User: The target is a DUF1902 domain-containing protein from Candidatus Competibacteraceae: MTTLEIRAIWDDEAQVWYSVSDEVPGLCVEARTLDELIDIATALTPELLEANRMTPVDPVQLHITAERTTLAKAA

The starting binder is a nanobody: QVQLQESGGGLVQAGGSLRLSCAASERLSLGSVMGWFRQGPGKEREFAAAIPWVLDSTYYADSVKGRFTISRDNDKNTVYLQMNSLKPDDTAVYYCAALLKYSIHRMIKGDGYDYWGQGTQVTVSS

Modelled complex:
């Protein structure tokens, strides 16, 4: 099993999630929801690996971590 | 710097066909999306079609679905728009554009595209 790391980061100005990954070159995804970002990254990653001649012999899984900072309501 | 060059525009009778081409001057990032937009007389620019550089999915505006087909040739850094069953309402300047990220919202809205061609005129006579 080959595990690839993808970070999902919330852009507060654009109101979207965007992807960052050193292990999947060319992966540049933007989506309005985290679920949509995961779906797109899952579809794109095998194609990007193949196009970069980086396809592993093992099955690939994505480890996705997400980070978002938000304010708790004050009085 | 990427330059996009459209070709294939012209005058055609209603019901006819045209094929537009758009060549990029350099290899695009594999995560890129290529799109076609159009601006008719007195109208705002609107989405027509888009294709990701490494996926087989295609996206179309409802007004052209079933009549237009977008395709790509990655080896030639070129995207195509086959336009069939043309109508006078299809008269517009057609722009090729490149988006260096995969974003369905930006792809369709035309917001944040990184490169644009200068456009090619398509005129459909009745």
């Amino acid at each position: 099993m080959t595990t690839l790391e993808i970070r999902a980061i919330w852009d507060d100005e654009a109101q979207v999630w965007y992807s960052v990954s050193d292990e999947v070159p060319g992966l540049c995804v933007e989506a309005r929801t985290l679920d949509e970002l995961i779906d797109i990254a899952t579809a794109l990653t095998p194609e990007l690996l193949e196009a970069n001649r980086m396809t592993p012999v093992d099955p690939v899984q994505l480890h996705i971590t997400a980070e978002r900072t938000t304010l708790a309501k004050a009085a | 710097q990427v330059q996009l060059q459209e070709s294939g525009g012209g005058l055609v009778q209603a019901g006819g066909s045209l094929r537009l081409s758009c060549a990029a001057s350099e290899r695009l990032s594999l995560g890129s999306v290529m799109g076609w937009f159009r601006q008719g007389p007195g109208k705002e620019r609107e989405f027509a079609a888009a294709i990701p550089w490494v996926l087989d999915s295609t996206y179309y505006a409802d007004s052209v679905k079933g009549r237009f087909t977008i395709s790509r040739d990655n080896d030639k850094n070129t995207v195509y728009l086959q336009m069939n069953s043309l109508k006078p309402d299809d008269t517009a300047v057609y722009y090729c554009a490149a988006l260096l990220k995969y974003s369905i919202h930006r792809m369709i809205k035309g917001d944040g595209y990184d490169y644009w061609g200068q456009g090619t005129q398509v005129t459909v006579s009745s």

Where do they meet?

Expert: The site combines a target strand, its flanking loops and a helical surface. In the binder's CDR3, Tyr102 forms backbone-to-backbone hydrogen bonds with target Cys28 and Glu30 and rests against target Ile40 and Leu44. Binder Lys101, Ser103 and Arg106 gather around target Glu30, while binder His105 hydrogen-bonds to target Arg32. From CDR1 and CDR2, binder Leu30, Val54 and Leu55 touch target Ala51, Glu47 and Leu44, respectively.

Numbering is sequential along each chain, with no antibody scheme. All structures and outcomes here are computed predictions, and none comes from a binding measurement. Each trial makes substitutions in the template, the best binder so far.

User: What happens with Y102M and H105M?

Expert: Computed binding goes down. The variant has no reliable placement on the target, so its new contacts are unknown. Methionine removes both the aromatic ring lying against target Ile40 and Leu44 and the histidine that hydrogen-bonds to target Arg32. Either loss could matter.

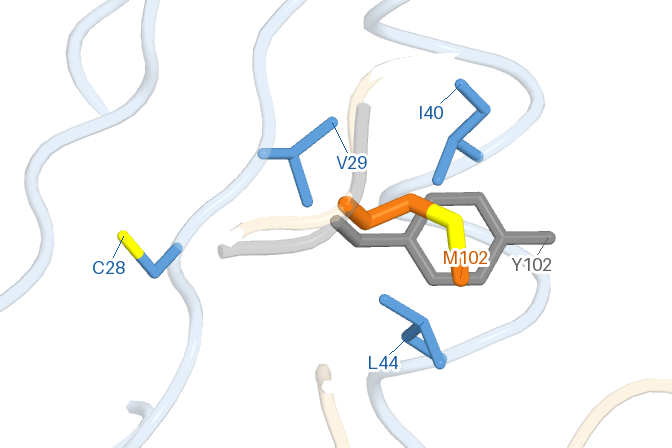
Y102M is shown with target Cys28, Val29, Ile40 and Leu44, with the old side chain gray, the new one orange and target residues blue. In every panel, a dashed line is a polar contact in that particular model; the text follows the consensus of the predictions, so the two can differ.

User: How about V54I, I108T and G110E?

Expert: The set is predicted to be strongly deleterious, leaving the binding geometry uncertain. Of the original residues, only binder Val54 has a steady partner, target Glu47. Isoleucine might crowd that contact, or the other substitutions might reshape CDR3.

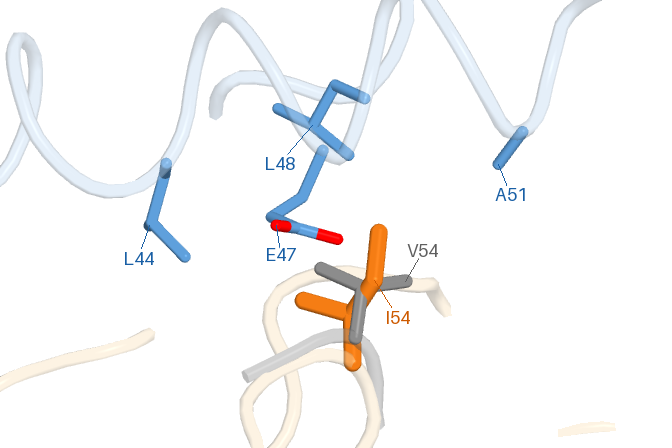
V54I is shown beside target Leu44, Glu47, Leu48 and Ala51.

User: And L55F, K101Q and Y102W?

Expert: This variant is predicted to bind far worse, and no dependable pose emerges. Binder Leu55 and Tyr102 both touch target Leu44, so enlarging them together may overfill the space. Glutamine also removes a positive charge beside target Glu30.

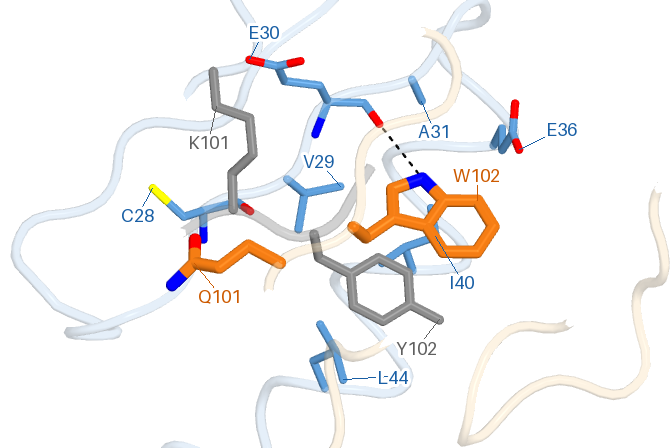
Y102W and K101Q appear with target residues including Cys28, Glu30, Ile40 and Leu44.

User: What do L28I, Y102F and H105D do?

Expert: Computed binding goes up sharply, and this becomes the template. Binder Asp105 forms a salt bridge with target Arg32 in place of histidine's hydrogen bond, plausibly a better match for that positive charge. Binder Phe102 keeps the backbone pairing and the contacts with target Ile40 and Leu44, nonpolar residues that may prefer a ring without a hydroxyl. Binder position 28 has no steady contact before or after. The trial cannot apportion the gain.

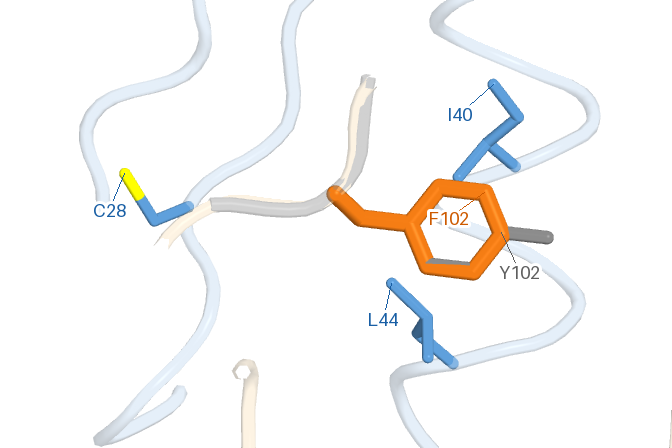
Y102F is shown against target Cys28, Ile40 and Leu44.

User: What follows from L30R, G31L and D105R?

Expert: They are predicted to destabilize the complex greatly. The new contacts cannot be trusted, but arginine at binder 105 would face target Arg32 with a like charge. Binder position 30 also gains a charge beside nonpolar target Ala51, and leucine adds bulk where binder Gly31 grazes target Gly26 and Leu48.

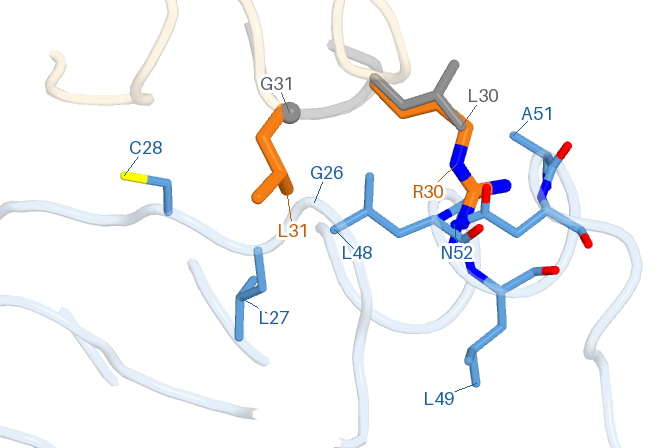
G31L and L30R are laid onto the template's pose, near target Gly26, Leu48 and Ala51.

User: What if F102Y and D105H restore the starting residues there?

Expert: The binder is predicted to bind worse. Its Tyr102 makes the same contacts as phenylalanine, while its His105 touches target Arg32 without a salt bridge. Binder Lys109 no longer sits close to that arginine, but any relief of repulsion seems insufficient. Because L28I stays, the comparison supports binder Phe102 and Asp105 as a pair.

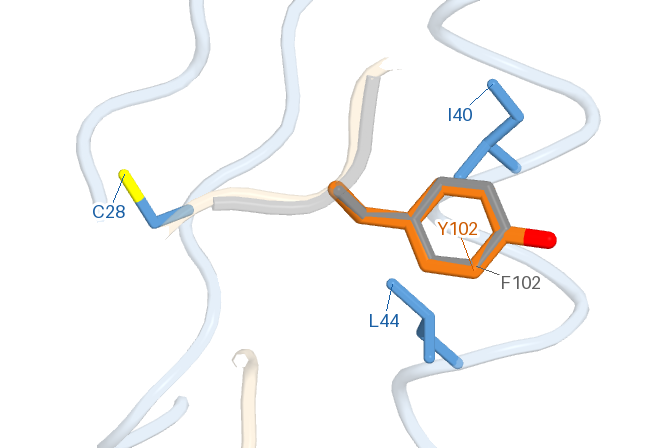
F102Y is shown with target Cys28, Ile40 and Leu44.

User: How do G31R, F102M and D105T fare?

Expert: Computed binding falls steeply, with no well-defined complex. The binder gives up its ring against target Ile40 and Leu44 and its negative charge beside target Arg32, while a long side chain replaces its Gly31. Any of these could contribute.

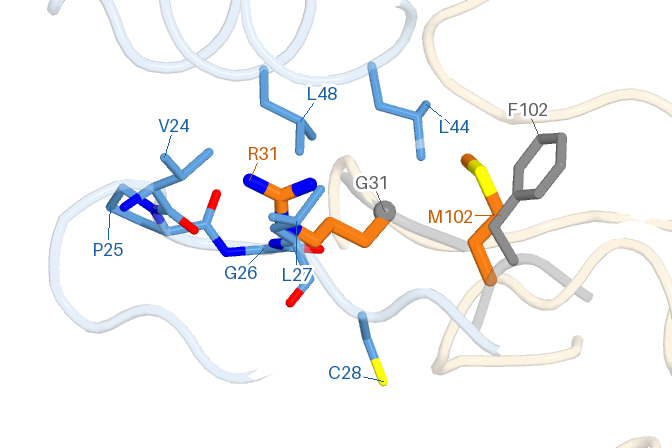
F102M and G31R are overlaid on the template's pose, with target Gly26, Cys28, Leu44 and Leu48.

User: And G31R with R106K?

Expert: That pair is predicted to be highly deleterious, and the binder's placement is unresolved. Lysine keeps the charge of binder Arg106 but may not reproduce the geometry of its salt bridge with target Glu30. Arginine at binder 31 may also fit poorly near target Gly26 and Leu48.

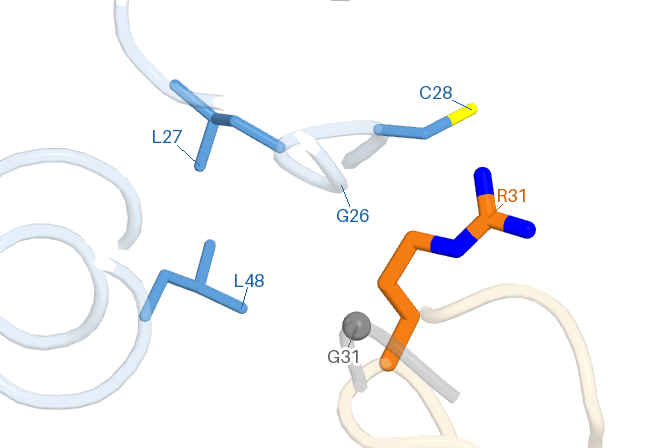
G31R appears beside target Gly26, Leu27, Cys28 and Leu48.

User: What about L30W and K101I?

Expert: Together they are predicted to stabilize the complex greatly, and both enter the template. Binder Trp30 keeps leucine's contact with target Ala51 and adds a hydrogen bond to its backbone, something an indole can offer and a leucine side chain cannot. Binder Ile101 still lies against target Cys28 and Glu30, though the salt bridge that lysine makes with Glu30 in the previous template is gone. A beta-branched residue may suit this strand-like stretch.

The pair gains even though binder Val54 loses a contact with target Leu48 and binder Ser103 loses its hydrogen bond to target Glu30.

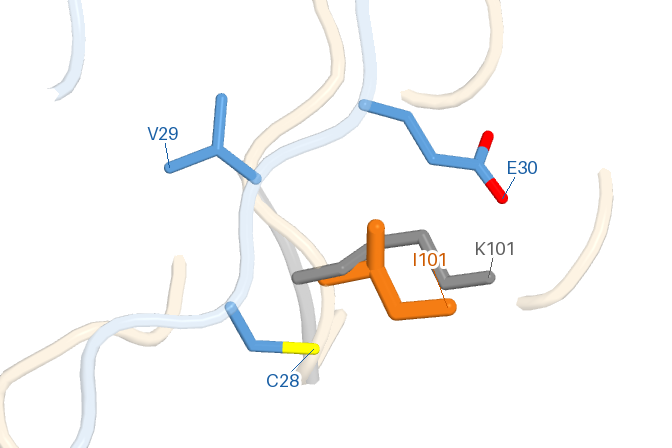
K101I is shown along target Cys28, Val29 and Glu30.

User: What is the effect of W30L, F102Y and D105H?

Expert: Computed binding drops a long way. Binder Leu30 still touches target Ala51 but lacks the hydrogen bond, and binder Tyr102 lacks the contact that phenylalanine now makes with target Val29. Binder His105 trades the salt bridge with target Arg32 for a hydrogen bond. Binder Ser103 regains its bond to target Glu30, which apparently cannot compensate.

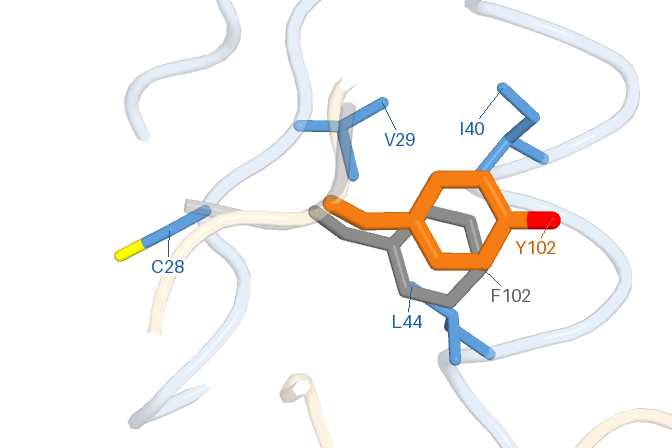
F102Y appears with target Cys28, Val29, Ile40 and Leu44.

User: How about G31F, L55R and F102L?

Expert: The variant is predicted to bind much worse, without a credible pose. Arginine brings charge to where binder Leu55 meets nonpolar target Ala43 and Leu44. Leucine at binder 102 may cover target Val29, Ile40 and Leu44 less well than a ring, and phenylalanine needs far more room than binder Gly31.

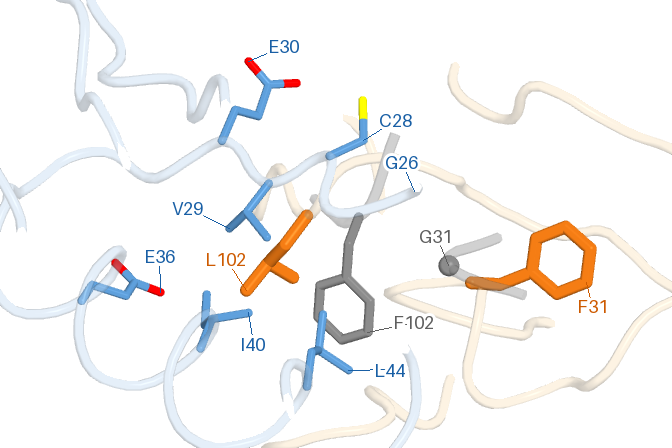
F102L and G31F are shown with target residues including Gly26, Val29, Ile40 and Leu44.

User: And F102Y and D105H with M107F?

Expert: These are predicted to destabilize the complex markedly. The backbone pairing survives, but the contact with target Val29 and the salt bridge with target Arg32 disappear again, even as binder Ser103 bonds to target Glu30. Binder position 107 has no lasting contact in either form, so its part is unclear.

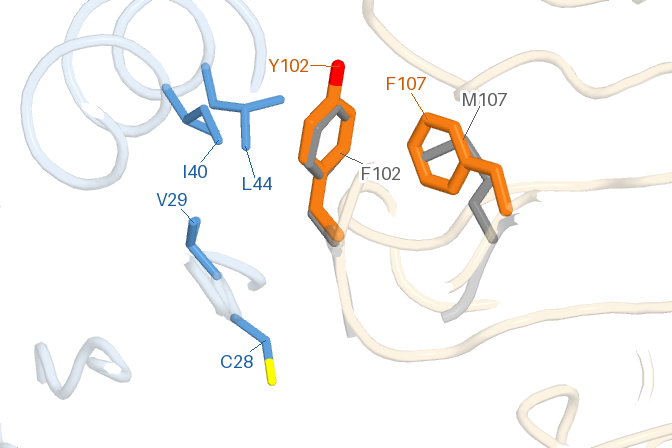
F102Y and M107F are drawn with target Cys28, Val29, Ile40 and Leu44.

User: What do W30L, D105H and D114I give?

Expert: Computed binding goes down substantially. The hydrogen bond to target Ala51 is lost, and binder His105 has no steady contact with target Arg32. Binder position 114 stays off the interface, and binder Ser103 again bonds to target Glu30. Keeping binder Phe102 is evidently not enough to offset these substitutions.

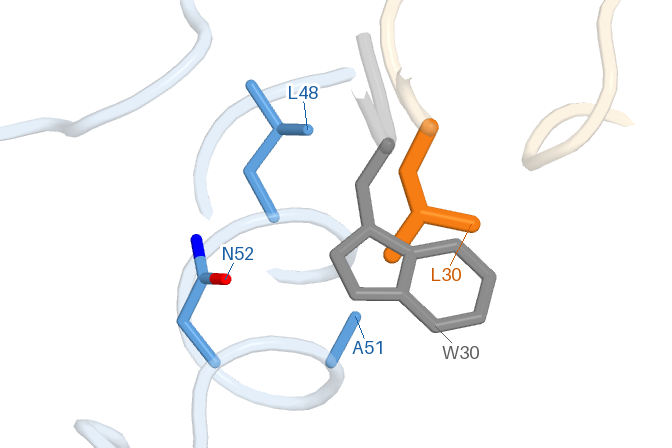
W30L is shown near target Leu48, Ala51 and Asn52.

User: What happens with L55M and S103K?

Expert: The pair is predicted to be strongly deleterious, and no reliable arrangement results. Lysine might seem a good partner for target Glu30, which binder Ser103 only brushes, but binder Arg106 already pairs with it and room may be limited. Flexible methionine may also fit target Ala43 and Leu44 less snugly than leucine.

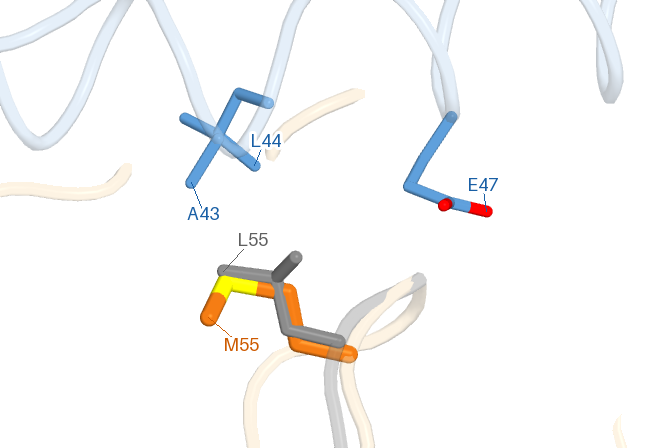
L55M is laid onto the template's pose beside target Ala43, Leu44 and Glu47.

User: What does G31I do alone?

Expert: It is predicted to make binding far worse. Binder Ile31 loses glycine's light touch on target Gly26 and Leu48, and neighboring binder Trp30 stops resting against target Ala51. This isolates position 31 and suggests that the loop needs glycine's small size or backbone freedom to seat the tryptophan.

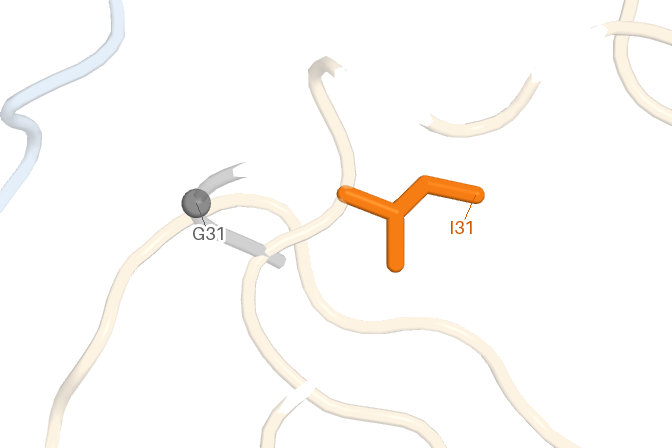
G31I is shown with the old binder laid onto the new pose and no target residue close enough to draw.

User: How do S103Q and D105P fare?

Expert: Computed binding declines steeply, and the new contacts are undetermined. Proline cannot form the salt bridge with target Arg32 and may distort CDR3. Glutamine adds length where binder Ser103 skims target Glu30.

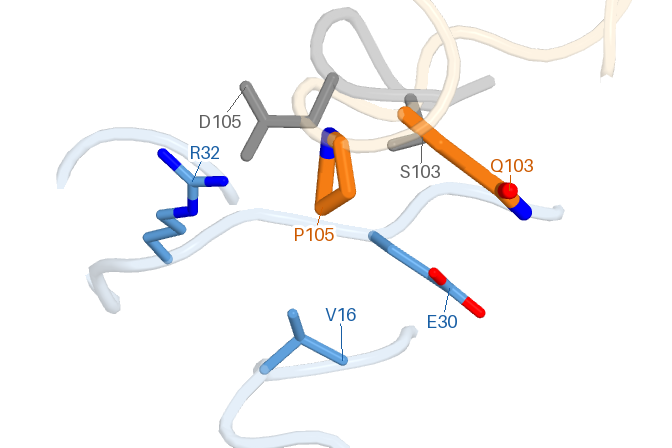
S103Q and D105P appear with target Val16, Glu30 and Arg32.

User: What does V33I do alone?

Expert: It is predicted to be beneficial and joins the template. Neither valine nor isoleucine at binder 33 touches the target steadily, so contacts do not explain the gain. The extra carbon might improve packing within the nanobody, but that is conjecture.

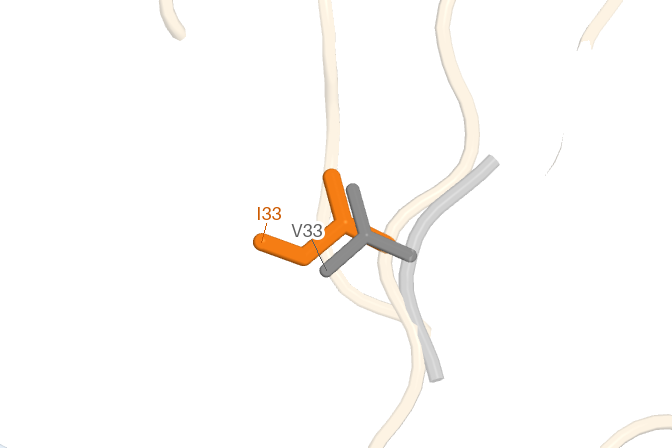
V33I is shown with no target residue near enough to draw.

User: What about G31S, I104G and K109R?

Expert: This variant is predicted to bind much worse. The pose shifts, and binder Ser31 grazes target Glu30 and Ile40 instead of Gly26 and Leu48. Binder Gly104 gains a backbone hydrogen bond to target Glu36, which isoleucine only brushes, and binder Trp30 reaches target Leu48. Binder Arg109 avoids lysine's close approach to target Arg32. However, binder Arg106 loses its salt bridge with target Glu30, and that loss and the shift may outweigh the gains.

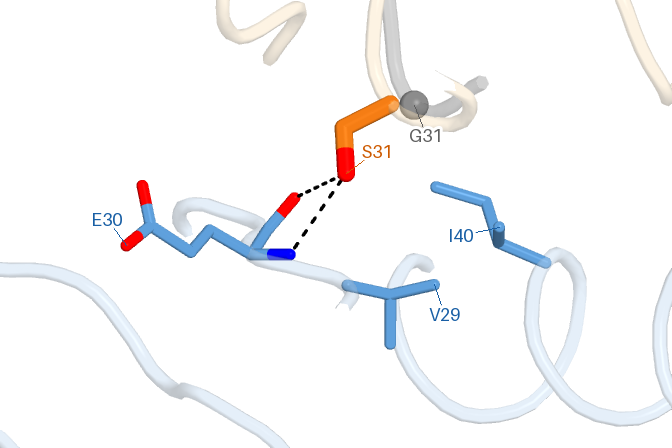
G31S is shown with the old binder laid onto the new pose, near target Val29, Glu30 and Ile40.

User: And F102V with D105P?

Expert: They are predicted to destabilize the complex severely, leaving no trustworthy pose. Valine is probably too short to span target Val29, Ile40 and Leu44, while proline removes the charge facing target Arg32 and constrains the loop.

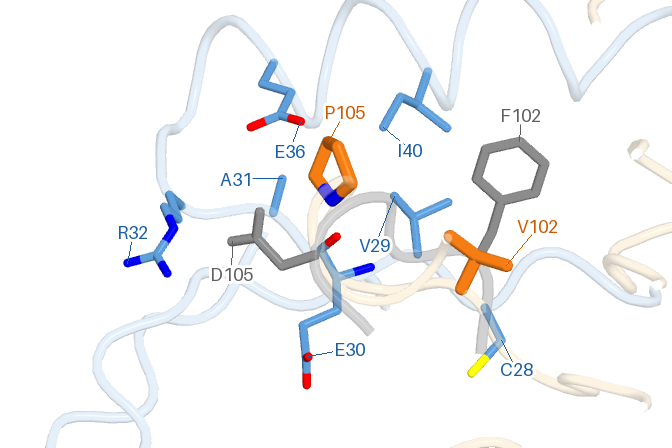
F102V and D105P are overlaid on the template's pose, with target residues including Val29, Arg32 and Ile40.

User: Which design is best overall?

Expert: The template carrying L28I, L30W, V33I, K101I, Y102F and H105D is predicted to bind far better than the start, with a confidently modelled interface. Its sequence is: QVQLQESGGGLVQAGGSLRLSCAASERISWGSIMGWFRQGPGKEREFAAAIPWVLDSTYYADSVKGRFTISRDNDKNTVYLQMNSLKPDDTAVYYCAALLIFSIDRMIKGDGYDYWGQGTQVTVSS

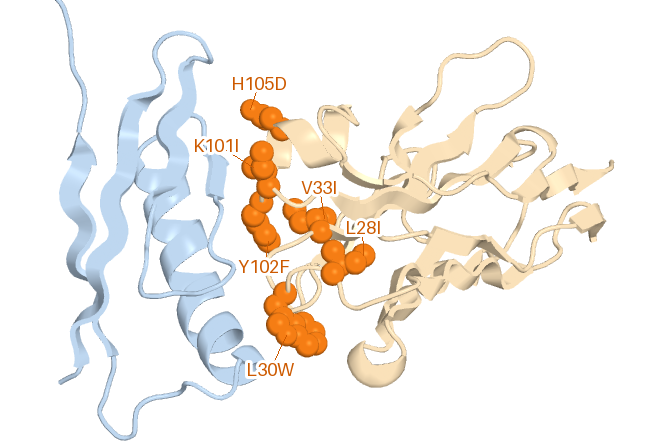
The whole final complex is shown with the target pale blue, the binder pale orange and side chains that differ from the start as orange spheres.

User: What does this target want from a binder?

Expert: The predictions favor a CDR3 whose backbone pairs with target Cys28 and Glu30, with phenylalanine at binder 102 covering target Val29, Ile40 and Leu44. Around it they favor complementary charges, binder Asp105 for target Arg32 and binder Arg106 for target Glu30, along with isoleucine at binder 101 and a small serine at 103. On the helical surface, they favor binder Trp30 against target Ala51, binder Val54 against target Glu47 and binder Leu55 against target Ala43 and Leu44.

Single substitutions support glycine over isoleucine at binder 31 and isoleucine over valine at binder 33. The other preferences come from grouped substitutions and are less certain individually. With that caution, the predictions argue against replacing binder Gly31, exchanging the phenyl ring at 102, removing the negative charge at 105 or lengthening the side chains at 55 and 103.